The starting design was a 68-residue helical minibinder that lay with its first two helices against a bacterial DUF433 domain-containing protein.

Target sequence: MSTDKTKAKSWVQTSAGVCGGEPCIRNTRHTVSGLVEWKKLGLSDDRILEHHPDLTLADLEVAWAYYASHREDIERALQDLEDI

Starting binder: QFSRQEILELVLSVFGGDERYQKKFPKYFRKSSKSAAAALREFFEKHRDDLPERTRRALEKAVRRVEQ

On binder helix 1, Leu8 and Leu12 covered a patch around the target's Trp38 and Leu41, while Glu9 paired with the target's Arg47. On helix 2, Pro26 sat against the same patch, and Lys23 and Arg30 formed salt bridges with the target's Glu22 and Glu37, respectively. All structures and outcomes here were computed, and none was measured in an assay.

## Variant 1: Lys24Ile

Lys24Ile moved predicted binding downward. The binder's Lys24, on helix 2, had rested against the target's last residue, Ile84. With isoleucine, the binder could not be placed reliably, a result that this contact alone did not explain.

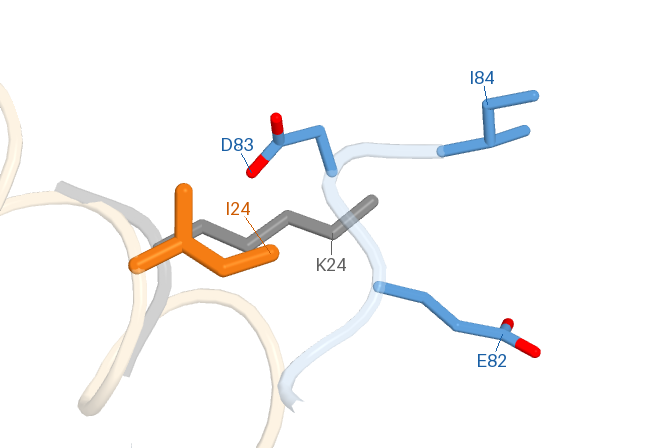
Lys24Ile overlaid on the earlier pose near target Glu82, Asp83 and Ile84, with the old side chain gray, the new one orange and target residues blue. Throughout, dashed lines are the polar contacts of just the one model drawn; the description keeps to bonds found in a majority of the models.

## Variant 2: Glu9Arg

The binder with Glu9Arg was expected to bind less avidly than the current lead, still the starting design. Glu9 had made a salt bridge to target Arg47 and a hydrogen bond to target His51. The variant had no dependable pose, plausibly because like charges replaced an attractive pair.

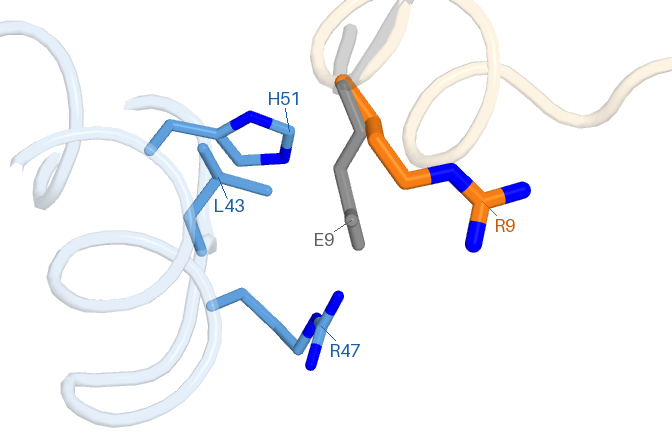
Glu9Arg overlaid on the earlier pose near target Leu43, Arg47 and His51.

## Variant 3: Arg30Leu

Arg30Leu produced looser modelled binding than the current lead. Arg30 had paired with the target's Glu37 and leaned on its Leu41. Leucine could not supply the charge, which may explain why the binder's position became uncertain.

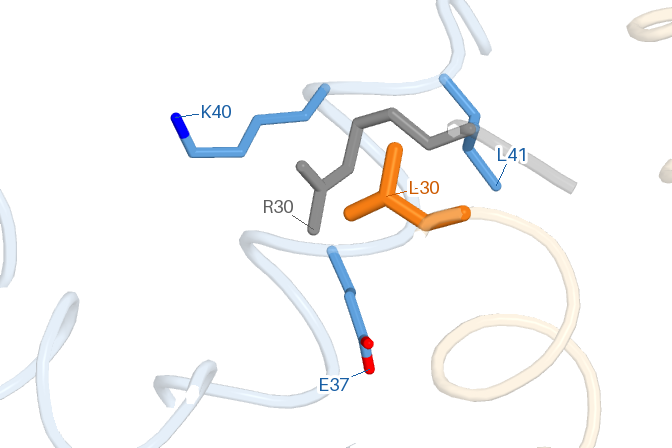
Arg30Leu beside target Glu37, Lys40 and Leu41.

## Variant 4: Phe29Tyr

After Phe29Tyr, predicted affinity improved. Both rings lay against target Leu41 from helix 2, and the added hydroxyl had no evident partner. Binder Val11 gained contact with target Trp38, so the benefit may have been indirect. This variant became the current lead.

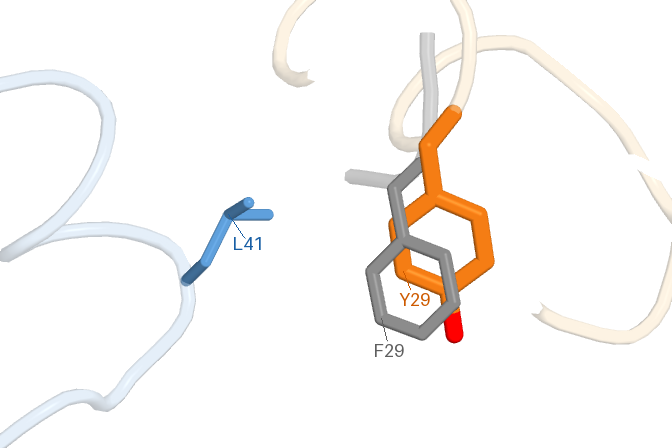
Phe29Tyr beside target Leu41.

## Variant 5: Pro26Gly + Lys27Val

The Pro26Gly + Lys27Val variant was predicted to bind more strongly than the current lead. Pro26 had pressed against the target's Glu37, Trp38 and Leu41, whereas glycine only grazed Glu37 and Leu41. Lys27 had hydrogen-bonded to the backbone of target Leu78 and touched Glu82. Valine nestled among the target's Glu37, Leu78, Leu81 and Glu82, and its backbone hydrogen-bonded to Glu37.

Helix 2 may have settled more snugly, although binder Gln22 lost its hydrogen bond to target Trp38. Neither mutation could be credited alone, and both were carried forward.

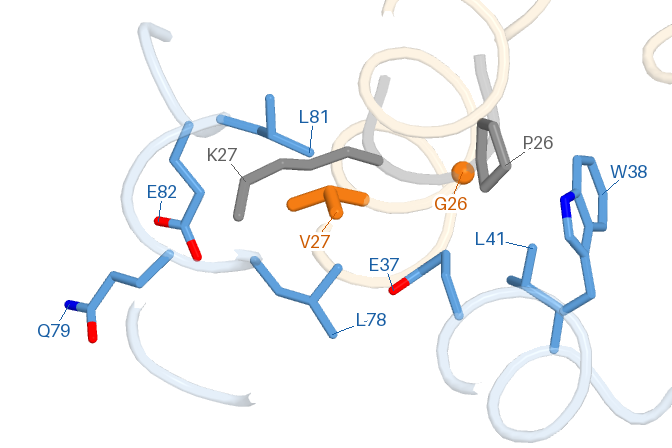
Pro26Gly + Lys27Val among target Glu37, Trp38, Leu41, Leu78, Leu81 and Glu82.

## Variant 6: Lys24Ile

Lys24Ile, now made in the updated lead, shifted predicted binding upward. Here lysine had only brushed target Leu81, while isoleucine made a hydrophobic contact with target Ile84. Binder Lys46, on helix 3, also gained a hydrogen bond to that residue's backbone, though helix 1 lost some contacts. The mutation was kept, and its contrast with variant 1 suggested that its value depended on the surrounding sequence.

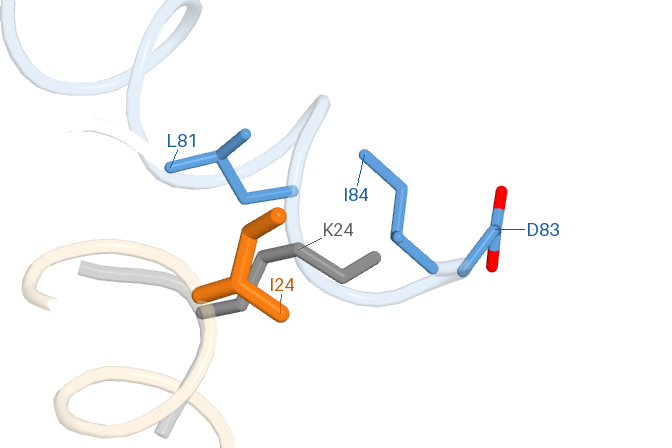
Lys24Ile near target Leu81, Asp83 and Ile84.

## Variant 7: Lys23Arg

With Lys23Arg, the binder was expected to bind far less avidly than the current lead. Arginine preserved the salt bridge to target Glu22 but lost lysine's hydrogen bonds to target Thr31 and Ser33. This site probably suited a compact ammonium group better than a broad, flat guanidinium of the same charge.

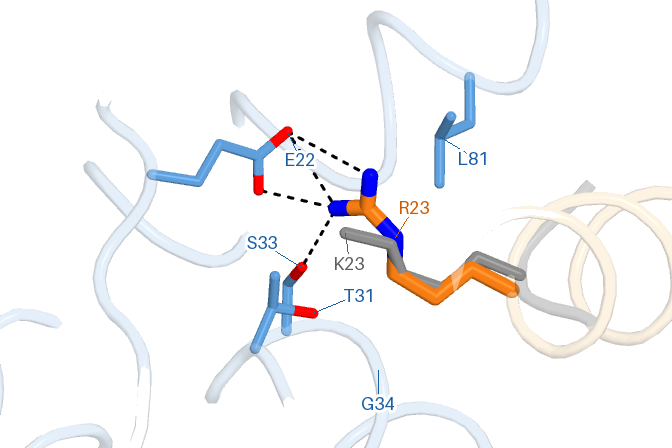
Lys23Arg among target Glu22, Thr31, Ser33, Gly34 and Leu81.

## Variant 8: Lys23Arg + Lys31Arg

Lys23Arg + Lys31Arg gave far looser computed binding than the current lead. Binder Lys31, on helix 2, had formed a salt bridge with target Glu82, so both mutations altered charge pairs, and no trustworthy pose emerged. Since Lys23Arg was already very costly alone, the effect of Lys31Arg remained unknown.

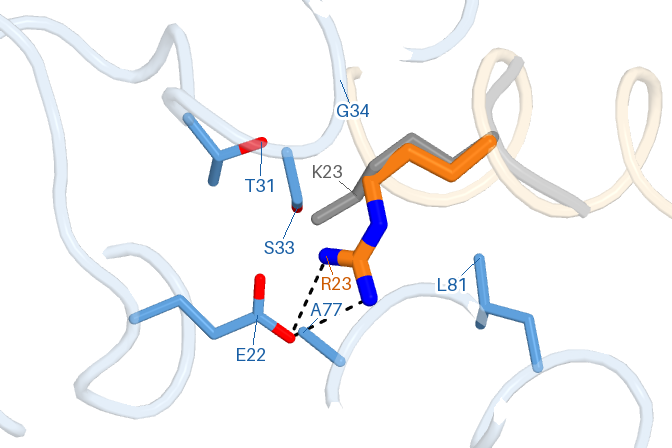
Lys23Arg from the double variant, near target Glu22, Thr31 and Ser33.

## Variant 9: Ser13Ala

Following Ser13Ala, predicted affinity rose above that of the current lead. Neither residue touched the target consistently, although binder Gln5 regained contact with target Leu43. Alanine's greater helix propensity may have steadied helix 1. The mutation joined the lead.

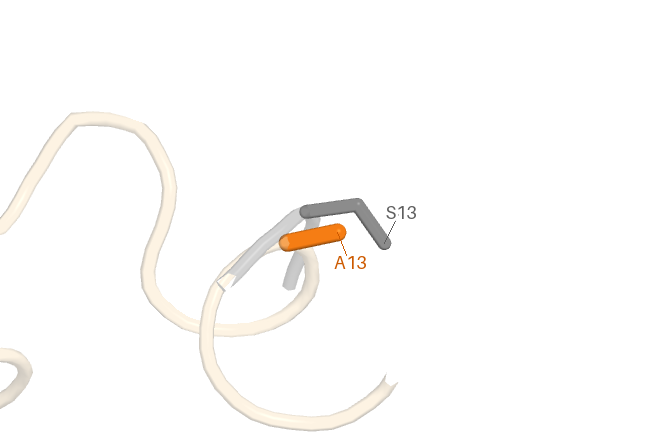
Ser13Ala, with no target residue close enough to be drawn.

## Variant 10: Glu19Asp

The Glu19Asp variant was modelled as binding less strongly than the current lead. From helix 2, both acids hydrogen-bonded to Thr31 in a target loop, but the shorter aspartate no longer lay against the neighbouring His30. Glutamate's extra reach appeared to matter.

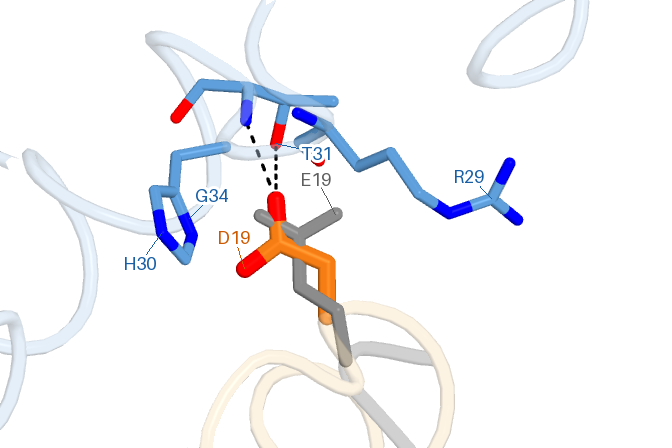
Glu19Asp near target Arg29, His30 and Thr31.

## Variant 11: Glu9Thr

Glu9Thr sent predicted binding sharply downward from the current lead. Glu9 had engaged the target's Leu43, Arg47 and His51, and without it the binder had no reliable placement. Threonine, short and uncharged, presumably could not reproduce those interactions.

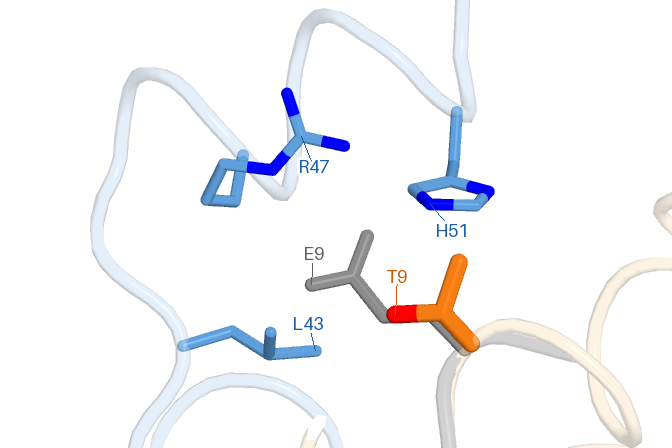
Glu9Thr overlaid on the earlier pose near target Leu43, Arg47 and His51.

## Variant 12: Arg30Glu

The binder carrying Arg30Glu was expected to bind less avidly than the current lead. Arg30 had paired with target Glu37 while lying near the like charge of target Lys40. Glutamate reversed this arrangement, pairing with Lys40 and sitting close to Glu37. Together with Arg30Leu, this suggested that Glu37 was the more valuable partner.

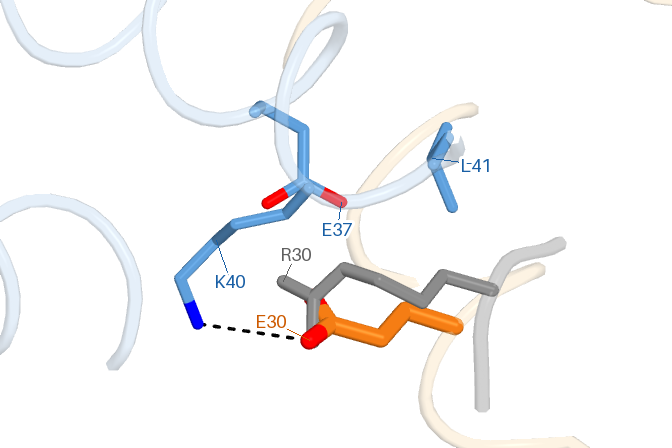
Arg30Glu beside target Glu37, Lys40 and Leu41.

## Variant 13: Gly26Tyr

Compared with the current lead, Gly26Tyr produced much looser predicted binding. Tyrosine made fuller contact with target Glu37 and Leu41 than glycine had. However, binder Lys23 lost contact with target Gly34, as did binder Gln5 and Glu9 with target Leu43. The ring may have acted as a wedge.

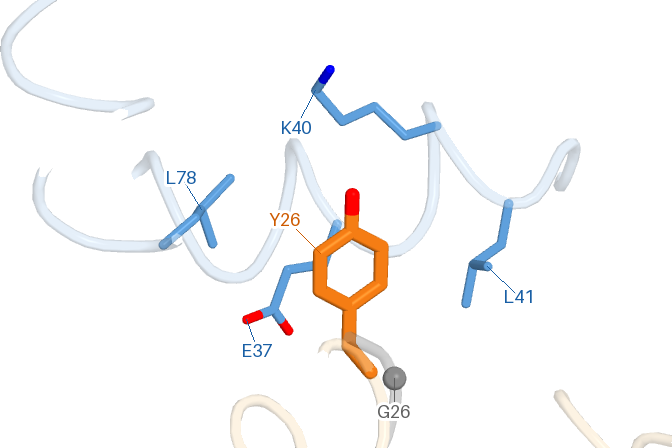
Gly26Tyr among target Glu37, Lys40, Leu41 and Leu78.

## Variant 14: Gln5Val + Arg30Tyr

After Gln5Val + Arg30Tyr, computed affinity fell far below that of the current lead. Gln5 had rested on target Leu43, and Arg30 had paired with target Glu37. The new pose was too uncertain to interpret. Losing that charge pair was a plausible cause, but the two mutations' effects could not be separated.

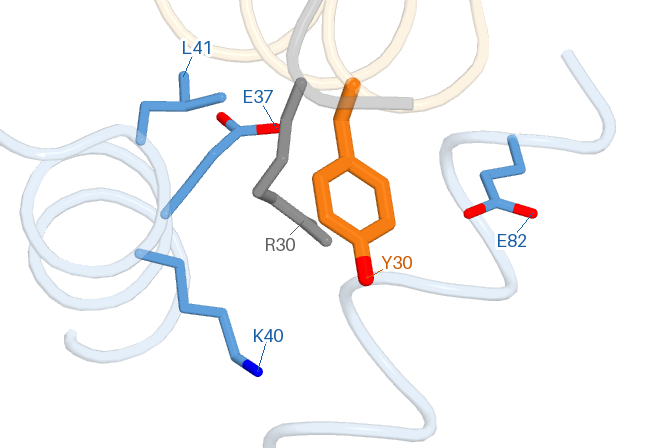
Arg30Tyr from the double variant, near target Glu37, Lys40 and Leu41.

## Variant 15: Gly26Leu

The Gly26Leu variant was predicted to bind far less strongly than the current lead. Where glycine had scarcely met the target, leucine pressed on its Glu37 and Trp38. The binder shifted, and helix 1 lost its contacts with target Leu43. As with tyrosine, bulk here seemed to disturb the wider fit.

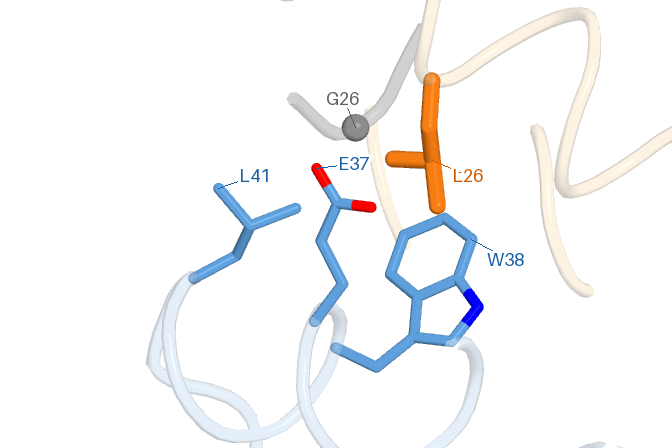
Gly26Leu beside target Glu37, Trp38 and Leu41.

## Variant 16: Glu9Gln + Arg20Glu

Glu9Gln + Arg20Glu moved predicted binding steeply downward from the current lead, leaving no credible pose. Glutamine removed the charge that had paired with target Arg47, while Arg20, on binder helix 2, had only skimmed target Leu81 and Ile84. The earlier Glu9 variants pointed to the lost salt bridge, but Arg20Glu may also have contributed.

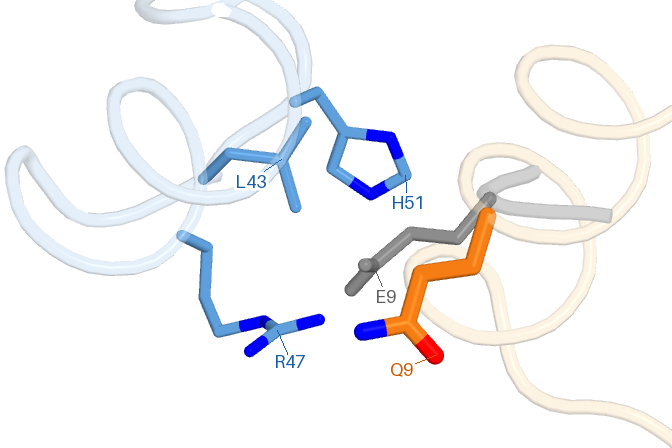
Glu9Gln from the double variant, overlaid on the earlier pose near target Leu43, Arg47 and His51.

## What the target wanted from a binder

The best design was variant 9, which carried Ser13Ala + Lys24Ile + Pro26Gly + Lys27Val + Phe29Tyr. It was predicted to bind far better than the start, with a confidently modelled interface.

Final binder: QFSRQEILELVLAVFGGDERYQKIFGVYYRKSSKSAAAALREFFEKHRDDLPERTRRALEKAVRRVEQ

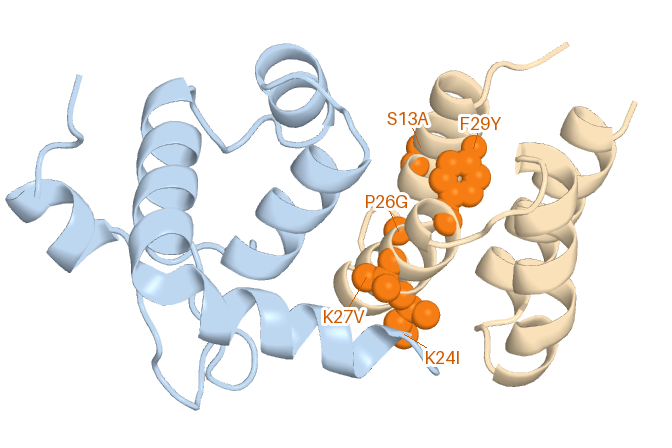
The final complex, with the target pale blue, the binder pale orange and side chains that differ from the start as orange spheres.

The predictions favored polar side chains matched in both charge and shape. These were binder Glu9 for target Arg47 and His51, binder Glu19 for target His30 and Thr31, binder Lys23 for target Glu22, Thr31 and Ser33, and binder Arg30 for target Glu37.

Hydrophobic contacts accompanied them. Binder Leu8 and Leu12, which were never varied, covered the target's Trp38, Leu41 and Leu43. Near the target's C-terminus, the predictions favored binder Val27, introduced together with Gly26, and Ile24, which helped only once that pair and Tyr29 were present. Tyr29 and Ala13 were also preferred, perhaps for indirect reasons.

The predictions argued against removing or reversing the charge at binder positions 9 and 30, shortening Glu19, replacing Lys23 with arginine, and putting a bulky side chain at position 26.